An antibody Fv against 2-iminobutanoate/2-iminopropanoate deaminase

The starting design is an antibody Fv whose heavy chain (HC) and light chain (LC) sit across neighbouring helices and loops of 2-iminobutanoate/2-iminopropanoate deaminase. All structures and outcomes here are model predictions, not experimental results.

Target sequence: MKKEIIHTPRAPKAIGPYSQAIKTSNLLFTSGQLPIDPVTGEVSGDISVQTRRVLENLTAILNAAGGSIDDVIKATVFITDLSNFGAMNSVYSSYFKTSPPARSTVEVSGLAKNALVEIEVVAQIGGEG

Starting design: VH: EVQLQQSGAELVKPGASVKLSCTASGFPSIYDVWHWVKQRPEQGLEWIGRIFPLFNNIKYDPKFQGKATITADTSSNSAYLQLSSLTSEDTAVYYCSRQRGNISLLYWGQGTLVTVSA VL: DIQMTQSPSSLSASLGGKVTITCKASQDINKYIAWYQHKPGKGPRLLIHYTSRLQPGIPSRFSGSGSGRDYSFSISNLEPEDIATYYCLQYKRLSTFGGGTKLEIK

A model of the two together, with the target as the first chain:
Amino acid sequence: MKKEIIHTPRAPKAIGPYSQAIKTSNLLFTSGQLPIDPVTGEVSGDISVQTRRVLENLTAILNAAGGSIDDVIKATVFITDLSNFGAMNSVYSSYFKTSPPARSTVEVSGLAKNALVEIEVVAQIGGEG
Amino acid sequence: EVQLQQSGAELVKPGASVKLSCTASGFPSIYDVWHWVKQRPEQGLEWIGRIFPLFNNIKYDPKFQGKATITADTSSNSAYLQLSSLTSEDTAVYYCSRQRGNISLLYWGQGTLVTVSA
Amino acid sequence: DIQMTQSPSSLSASLGGKVTITCKASQDINKYIAWYQHKPGKGPRLLIHYTSRLQPGIPSRFSGSGSGRDYSFSISNLEPEDIATYYCLQYKRLSTFGGGTKLEIK
């Protein structure tokens, strides 16, 4: 099985020993996406704005792999304060409407760049799944 | 909107415990978070802690760890603050509040006076 | 634990004037600050959240600004009903009130 490295300038560049995503067969595995603006490199806004930025970054990576947000089969949400869950979930729901992926949500003590939320996904892209 | 009704004033002896209640009515959300706030006479507001019932996720300010116990009962749309080993330092008005979404403590109760007196 | 230093602890101002209250956080709170008005015998009232977002029904003479660790709250065109104690609250991680500012009009 060959691993294919996925990269796009429309998502935050990798700044360490990781790829934005890896594709093997018809499965795509993304790195955890922070709410970094890929143009400015900054994190800004409240939990709703940050969640939207994360999901847009994931969408860009999925598009670079030939898929879309609808191809996601598993999402893992890392949030620094579960009291923000309702606001995060409201934005999240607008991206995952009729056939939402499996999901885990966990509270963590902190995220890079003082972020409030980080999401990683697994998607099925291409082929007959 | 949400209305919060707190239990009545308490007069208690040092060393005892007391349990305060707060009940929500109107249109509460399952995503609302309960908070408790203390105000001593002629002093400022102090955040005690919170409970997010959906996850049973409970957090306290470190100085209230061991003093306060926060619980909630979803079926009665109520939250509770238990204060243990009461001293004169615990004489205060205690407020409950609900946080909704990405808005800070939005809805507030009327406050409950607790007086600890020998 | 995030500390909030609110200044001044009290102030007095004239009707129609303007006052400014500041809060400094011990660490970056990413604009997660709210401002409350508290009058005796009532529960606190939320005026502003997320630095500058006015709650519905709050007059535009109330305003907030800031970023990072440094935040300000202002009341312009002071009215007698503005006599109260005002508090900042950080709600980025847990919650912490500032020490409060008692506003008198005279």

Numbering runs sequentially along each chain, not by an antibody scheme. HC Tyr31, Phe52, Leu54 and Phe55 cover a hydrophobic patch around target Leu82 and Phe85. Beside it, HC Arg50 forms salt bridges with target Asp81 and Glu107, and HC Lys59 also pairs with that glutamate. LC Tyr32, Tyr50 and Arg53 gather around target Asp46, while LC Lys92 reaches target Asn114 and Leu116. This design is the current lead until a candidate improves on it.

The first candidate, LC Y32H in CDR-L1, leaves predicted affinity about the same. The tyrosine lies against target Asp46 and Leu116 and hydrogen-bonds to the Ile47 backbone, whereas the smaller histidine only grazes the surface. A new hydrogen bond from HC Gln99 to the target Ser83 backbone may offset the loss. The substitution is not kept.

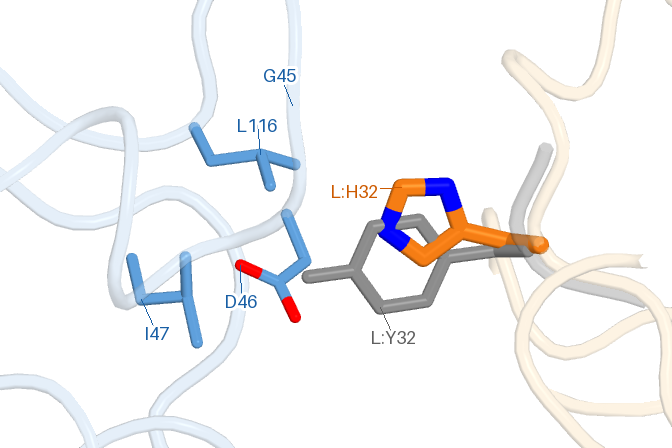
LC Y32H, with the old side chain in gray, the new one in orange, and target Gly45, Asp46, Ile47 and Leu116 in blue. Only one of the repeated predictions is pictured each time, with dashes for its possible hydrogen bonds; some don't hold up in repeat predictions, and the text doesn't count them.

Pairing LC D28E with LC Y50W is predicted to weaken binding. Either acid at LC position 28 merely brushes target Asn114. In CDR-L2, tryptophan still rests on target Gly45 and Asp46 but loses the tyrosine's hydrogen bonds to their backbone, and LC Asn30 loses its bond to Gly45. The larger ring may fit this loop poorly, though the two substitutions cannot be separated.

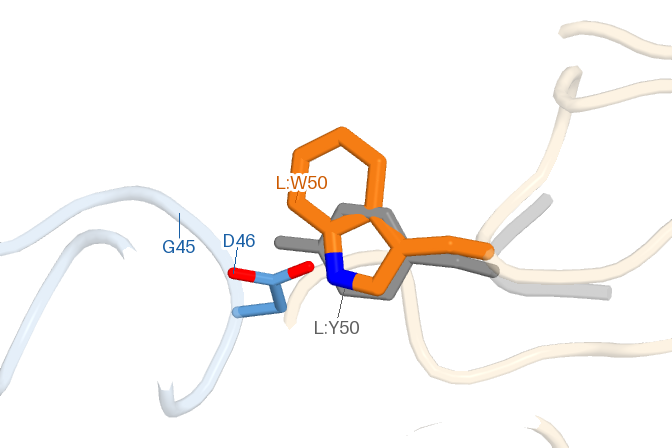
LC Y50W beside target Gly45 and Asp46.

With HC F52L, LC D28T and LC Y50M together, predicted affinity falls. Leucine retains the phenylalanine's contact with target Leu82 but not with Ser83 or Phe85. Methionine touches only target Asp46, without the tyrosine's backbone bonds. LC Thr28 and Asn30 gain hydrogen bonds to target Asn114, while Asn30 releases target Gly45. No single substitution can take the blame.

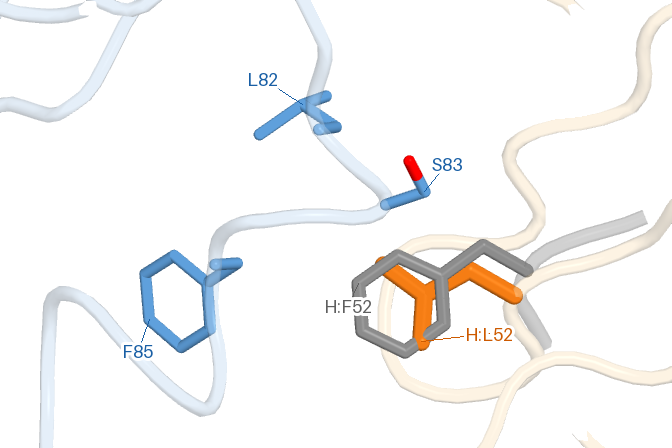
HC F52L with target Leu82, Ser83 and Phe85.

Next comes HC Y31N in CDR-H1, and predicted binding is weaker. Tyrosine lies over target Phe85 and Gly86 and hydrogen-bonds to Asn89. Asparagine makes no lasting contact, probably because it is too short to reach this helix and has no ring to cover it.

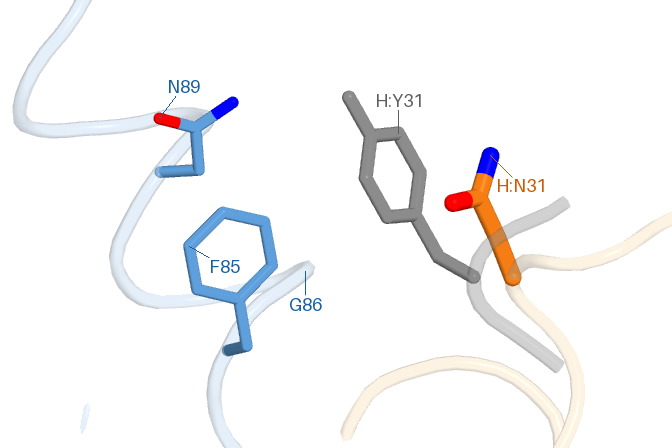
HC Y31N near target Phe85, Gly86 and Asn89.

LC Y50F makes little difference to predicted affinity. The ring stays against target Gly45 and Asp46, although the hydroxyl's backbone bonds disappear, as does the bond from LC Asn30 to Gly45. This suggests that the ring matters more than the hydroxyl. The starting design remains the current lead.

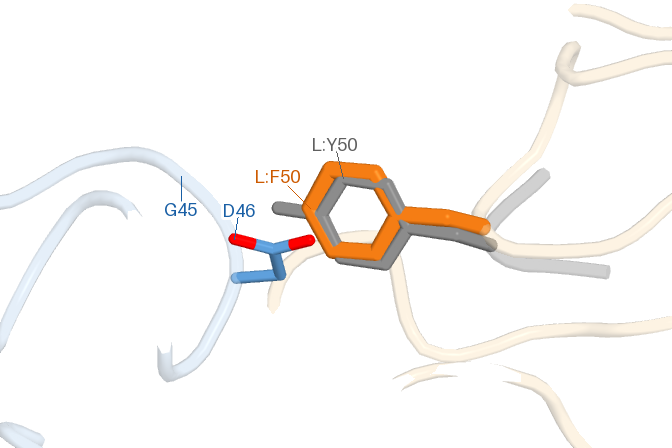
LC Y50F beside target Gly45 and Asp46.

Combining HC R50L, F55V and Q99T is predicted to weaken binding greatly. In the current lead, HC Arg50 engages target Asp81, Glu107 and Ser83, HC Phe55 covers target Leu82 and Phe85, and HC Gln99 skims Ser83. The candidate cannot be placed reliably, so its contacts are unknown. Losing charge pairing and hydrophobic bulk together is a plausible cause.

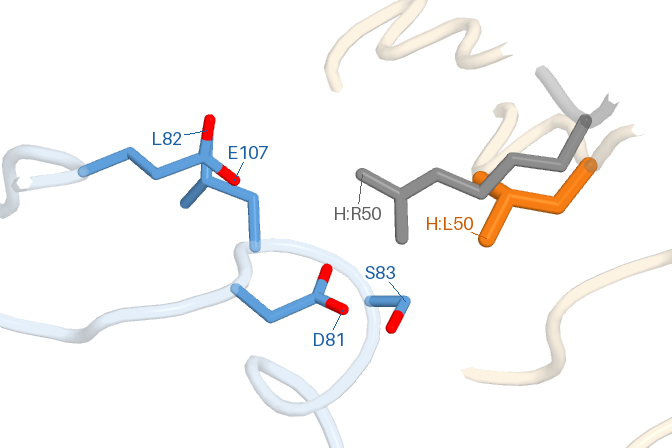
HC R50L with target Asp81, Leu82, Ser83 and Glu107.

After HC K59R in CDR-H2, predicted binding is essentially unchanged. Arginine reproduces the lysine's salt bridge to Glu107 on a target strand, so either positive side chain appears to serve. The current lead keeps lysine.

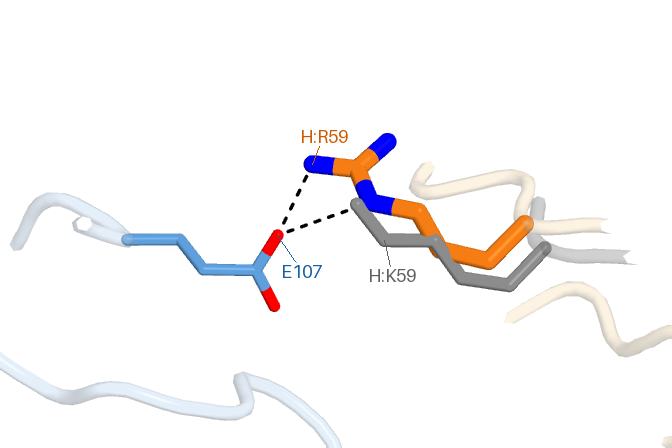
HC K59R and target Glu107.

With LC Y50R and R53Y, both in CDR-L2, predicted affinity falls sharply. The original arrangement puts a ring against target Gly45 and Asp46 and pairs the arginine with the aspartate. Exchanging them gives no dependable bound structure. The loop's composition is unchanged, so the placement of ring and charge probably matters.

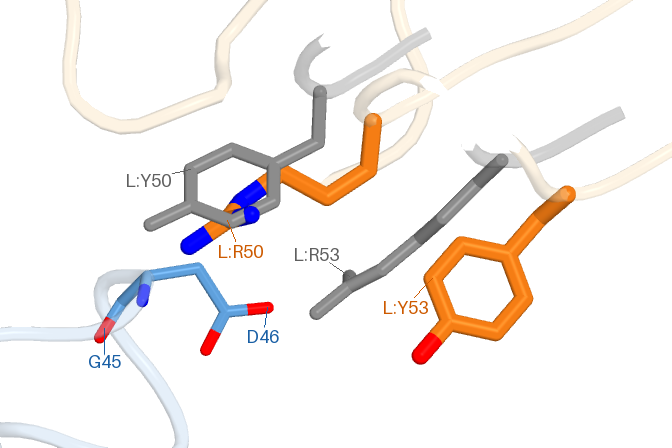
LC Y50R and R53Y with target Gly45 and Asp46.

HC F52L on its own is predicted to strengthen binding, and this candidate becomes the current lead. The CDR-H2 phenylalanine touches target Leu82, Ser83 and Phe85, while leucine touches only Leu82, so the contacts do not explain the gain. The result does suggest that the earlier combination containing F52L suffered from its LC substitutions.

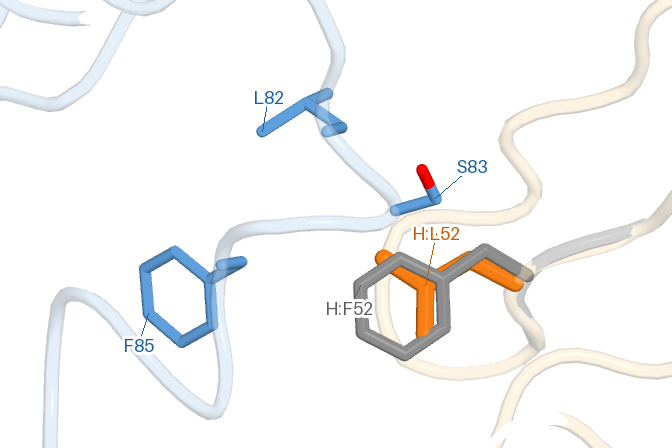
HC F52L beside target Leu82, Ser83 and Phe85.

On that background, LC N30Y in CDR-L1 gives weaker predicted binding. Asparagine hydrogen-bonds to the target Gly45 backbone, whereas tyrosine leans on target Asn114 and bonds there instead. In this setting, the new contact apparently does not repay the loss of the old one.

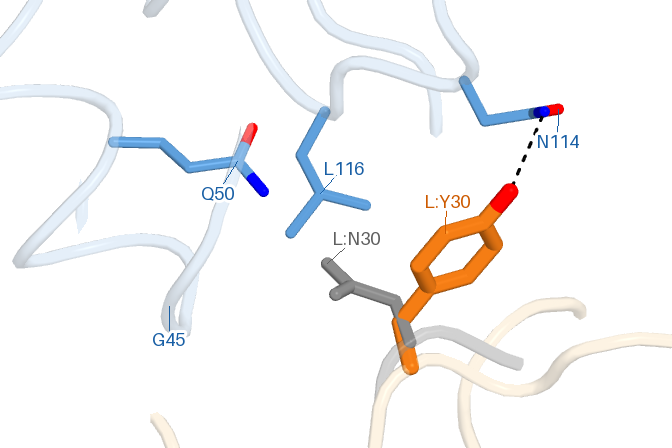
LC N30Y among target Gly45, Gln50, Asn114 and Leu116.

Predicted affinity holds roughly steady with HC Y31F, K59R and G101V. Phenylalanine still covers target Phe85 and Gly86 but cannot bond to Asn89, and arginine maintains the bridge to target Glu107. Valine in CDR-H3 adds packing against target Gly86 and Ala87, where glycine offers very little. Elsewhere, LC Asp28 and Arg93 gain hydrogen bonds, while contacts with target Leu82, Asp46 and Gly45 thin out. Gains and losses may cancel, and nothing is carried forward.

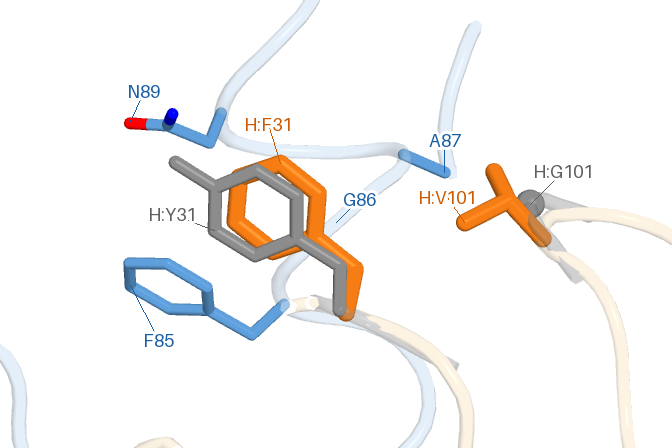
HC Y31F and G101V with target Phe85, Gly86, Ala87 and Asn89.

When LC Y50F is joined by LC K92R, predicted affinity rises. Phenylalanine again keeps the ring contact with target Gly45 and Asp46 without the backbone bonds. In the current lead's CDR-L3, lysine only hydrogen-bonds to target Asn114; arginine also bonds to that residue's backbone and lies against Leu116. Since Y50F alone was neutral earlier, arginine's broad, hydrogen-donating guanidinium is the likelier source of the gain, though it is not tested alone. Both substitutions join HC F52L in the current lead.

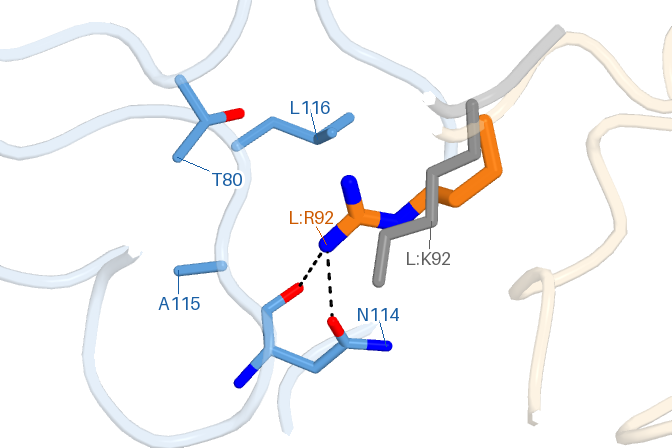
LC K92R with target Thr80, Asn114, Ala115 and Leu116.

LC R53F is predicted to weaken binding. The salt bridge to target Asp46 disappears, and phenylalanine finds no stable contact in its place. This acidic spot seems to need a positive partner, a role that a neutral ring cannot fill.

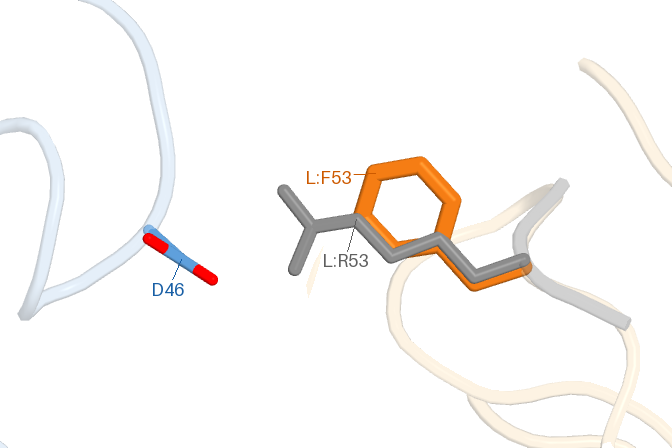
LC R53F and target Asp46.

For HC V33S with LC R92N and R93T, predicted binding is much weaker. Serine hardly reaches target Ser83, on which the valine rests. Asparagine gives up the arginine's hold on target Asn114 and only skims Asp81 and Leu116, while threonine loses a bond to the target Ser109 backbone. HC Tyr31 also loses its bond to target Asn89, and HC Arg50 its packing against Ser83. Shortening these side chains together may loosen the whole interface, but their shares are unresolved.

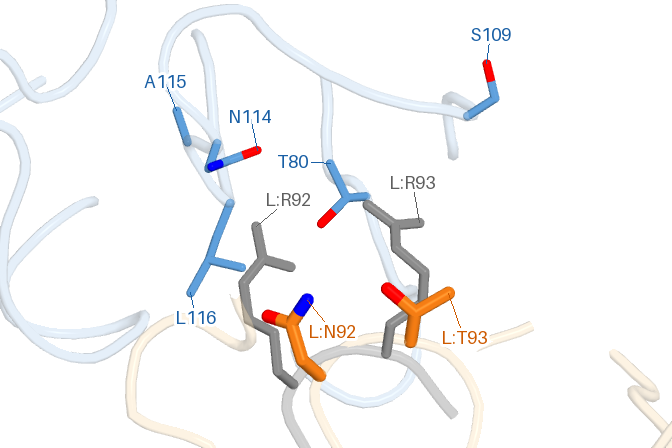
LC R92N and R93T with target Ser109, Asn114 and Leu116.

HC S104V, LC N30Y and LC Y32H together are predicted to strengthen binding, and all enter the current lead. Neither serine nor valine at HC position 104 in CDR-H3 makes a persistent target contact. LC Asn30 by now only brushes target Gly45 and Gln50, so tyrosine may gain its packing and hydrogen bond at target Asn114 more cheaply than before. Histidine again loosens contact with target Asp46, Ile47 and Leu116, and HC Gln99 again bonds to the target Ser83 backbone. Meanwhile, HC Arg50 loses its bridge to target Glu107, and LC Arg92 keeps only its bond to the Asn114 backbone. Neither LC substitution helped alone in earlier backgrounds and S104V is never isolated, so the gain belongs to the combination, and the contacts do not fully explain it.

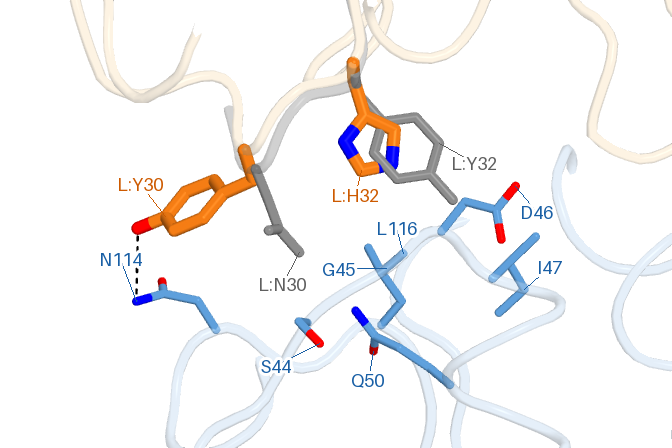
LC Y32H and N30Y among target Gly45, Asp46, Ile47, Gln50, Asn114 and Leu116.

This candidate is the best overall, carrying HC F52L and S104V with LC N30Y, Y32H, Y50F and K92R. Its predicted binding is far stronger than the starting design's, and its interface is modelled with confidence.

Final design: VH: EVQLQQSGAELVKPGASVKLSCTASGFPSIYDVWHWVKQRPEQGLEWIGRILPLFNNIKYDPKFQGKATITADTSSNSAYLQLSSLTSEDTAVYYCSRQRGNIVLLYWGQGTLVTVSA VL: DIQMTQSPSSLSASLGGKVTITCKASQDIYKHIAWYQHKPGKGPRLLIHFTSRLQPGIPSRFSGSGSGRDYSFSISNLEPEDIATYYCLQYRRLSTFGGGTKLEIK

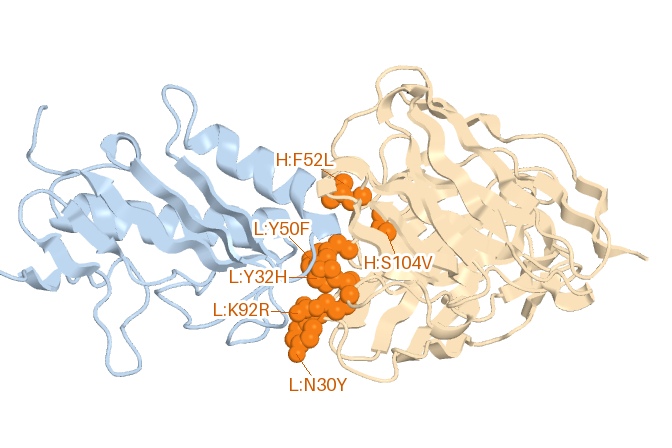
The final complex, with the target in pale blue, the binder in pale orange and the side chains that differ from the start as orange spheres.

Over target Leu82, Phe85 and Gly86, the predictions favor hydrophobic cover: an aromatic ring at HC 31 and leucine at HC 52, alongside the retained HC Leu54 and Phe55. They favor positive partners for the target's acids, with HC Arg50 at Asp81, lysine or arginine at HC 59 for Glu107, and LC Arg53 at Asp46. Tyrosine or phenylalanine at LC 50 suits the target's Gly45 loop. Target Asn114 is well served by LC Arg92, and by LC Tyr30 only in the final combination. The hydroxyls at HC 31 and LC 50 appear dispensable. The predictions argue against a short polar residue at HC 31, removing the charge at LC 53, or exchanging the ring and charge in CDR-L2. They also disfavor trimming several contact residues at once, as in the combinations that remove HC Arg50 or LC Arg92.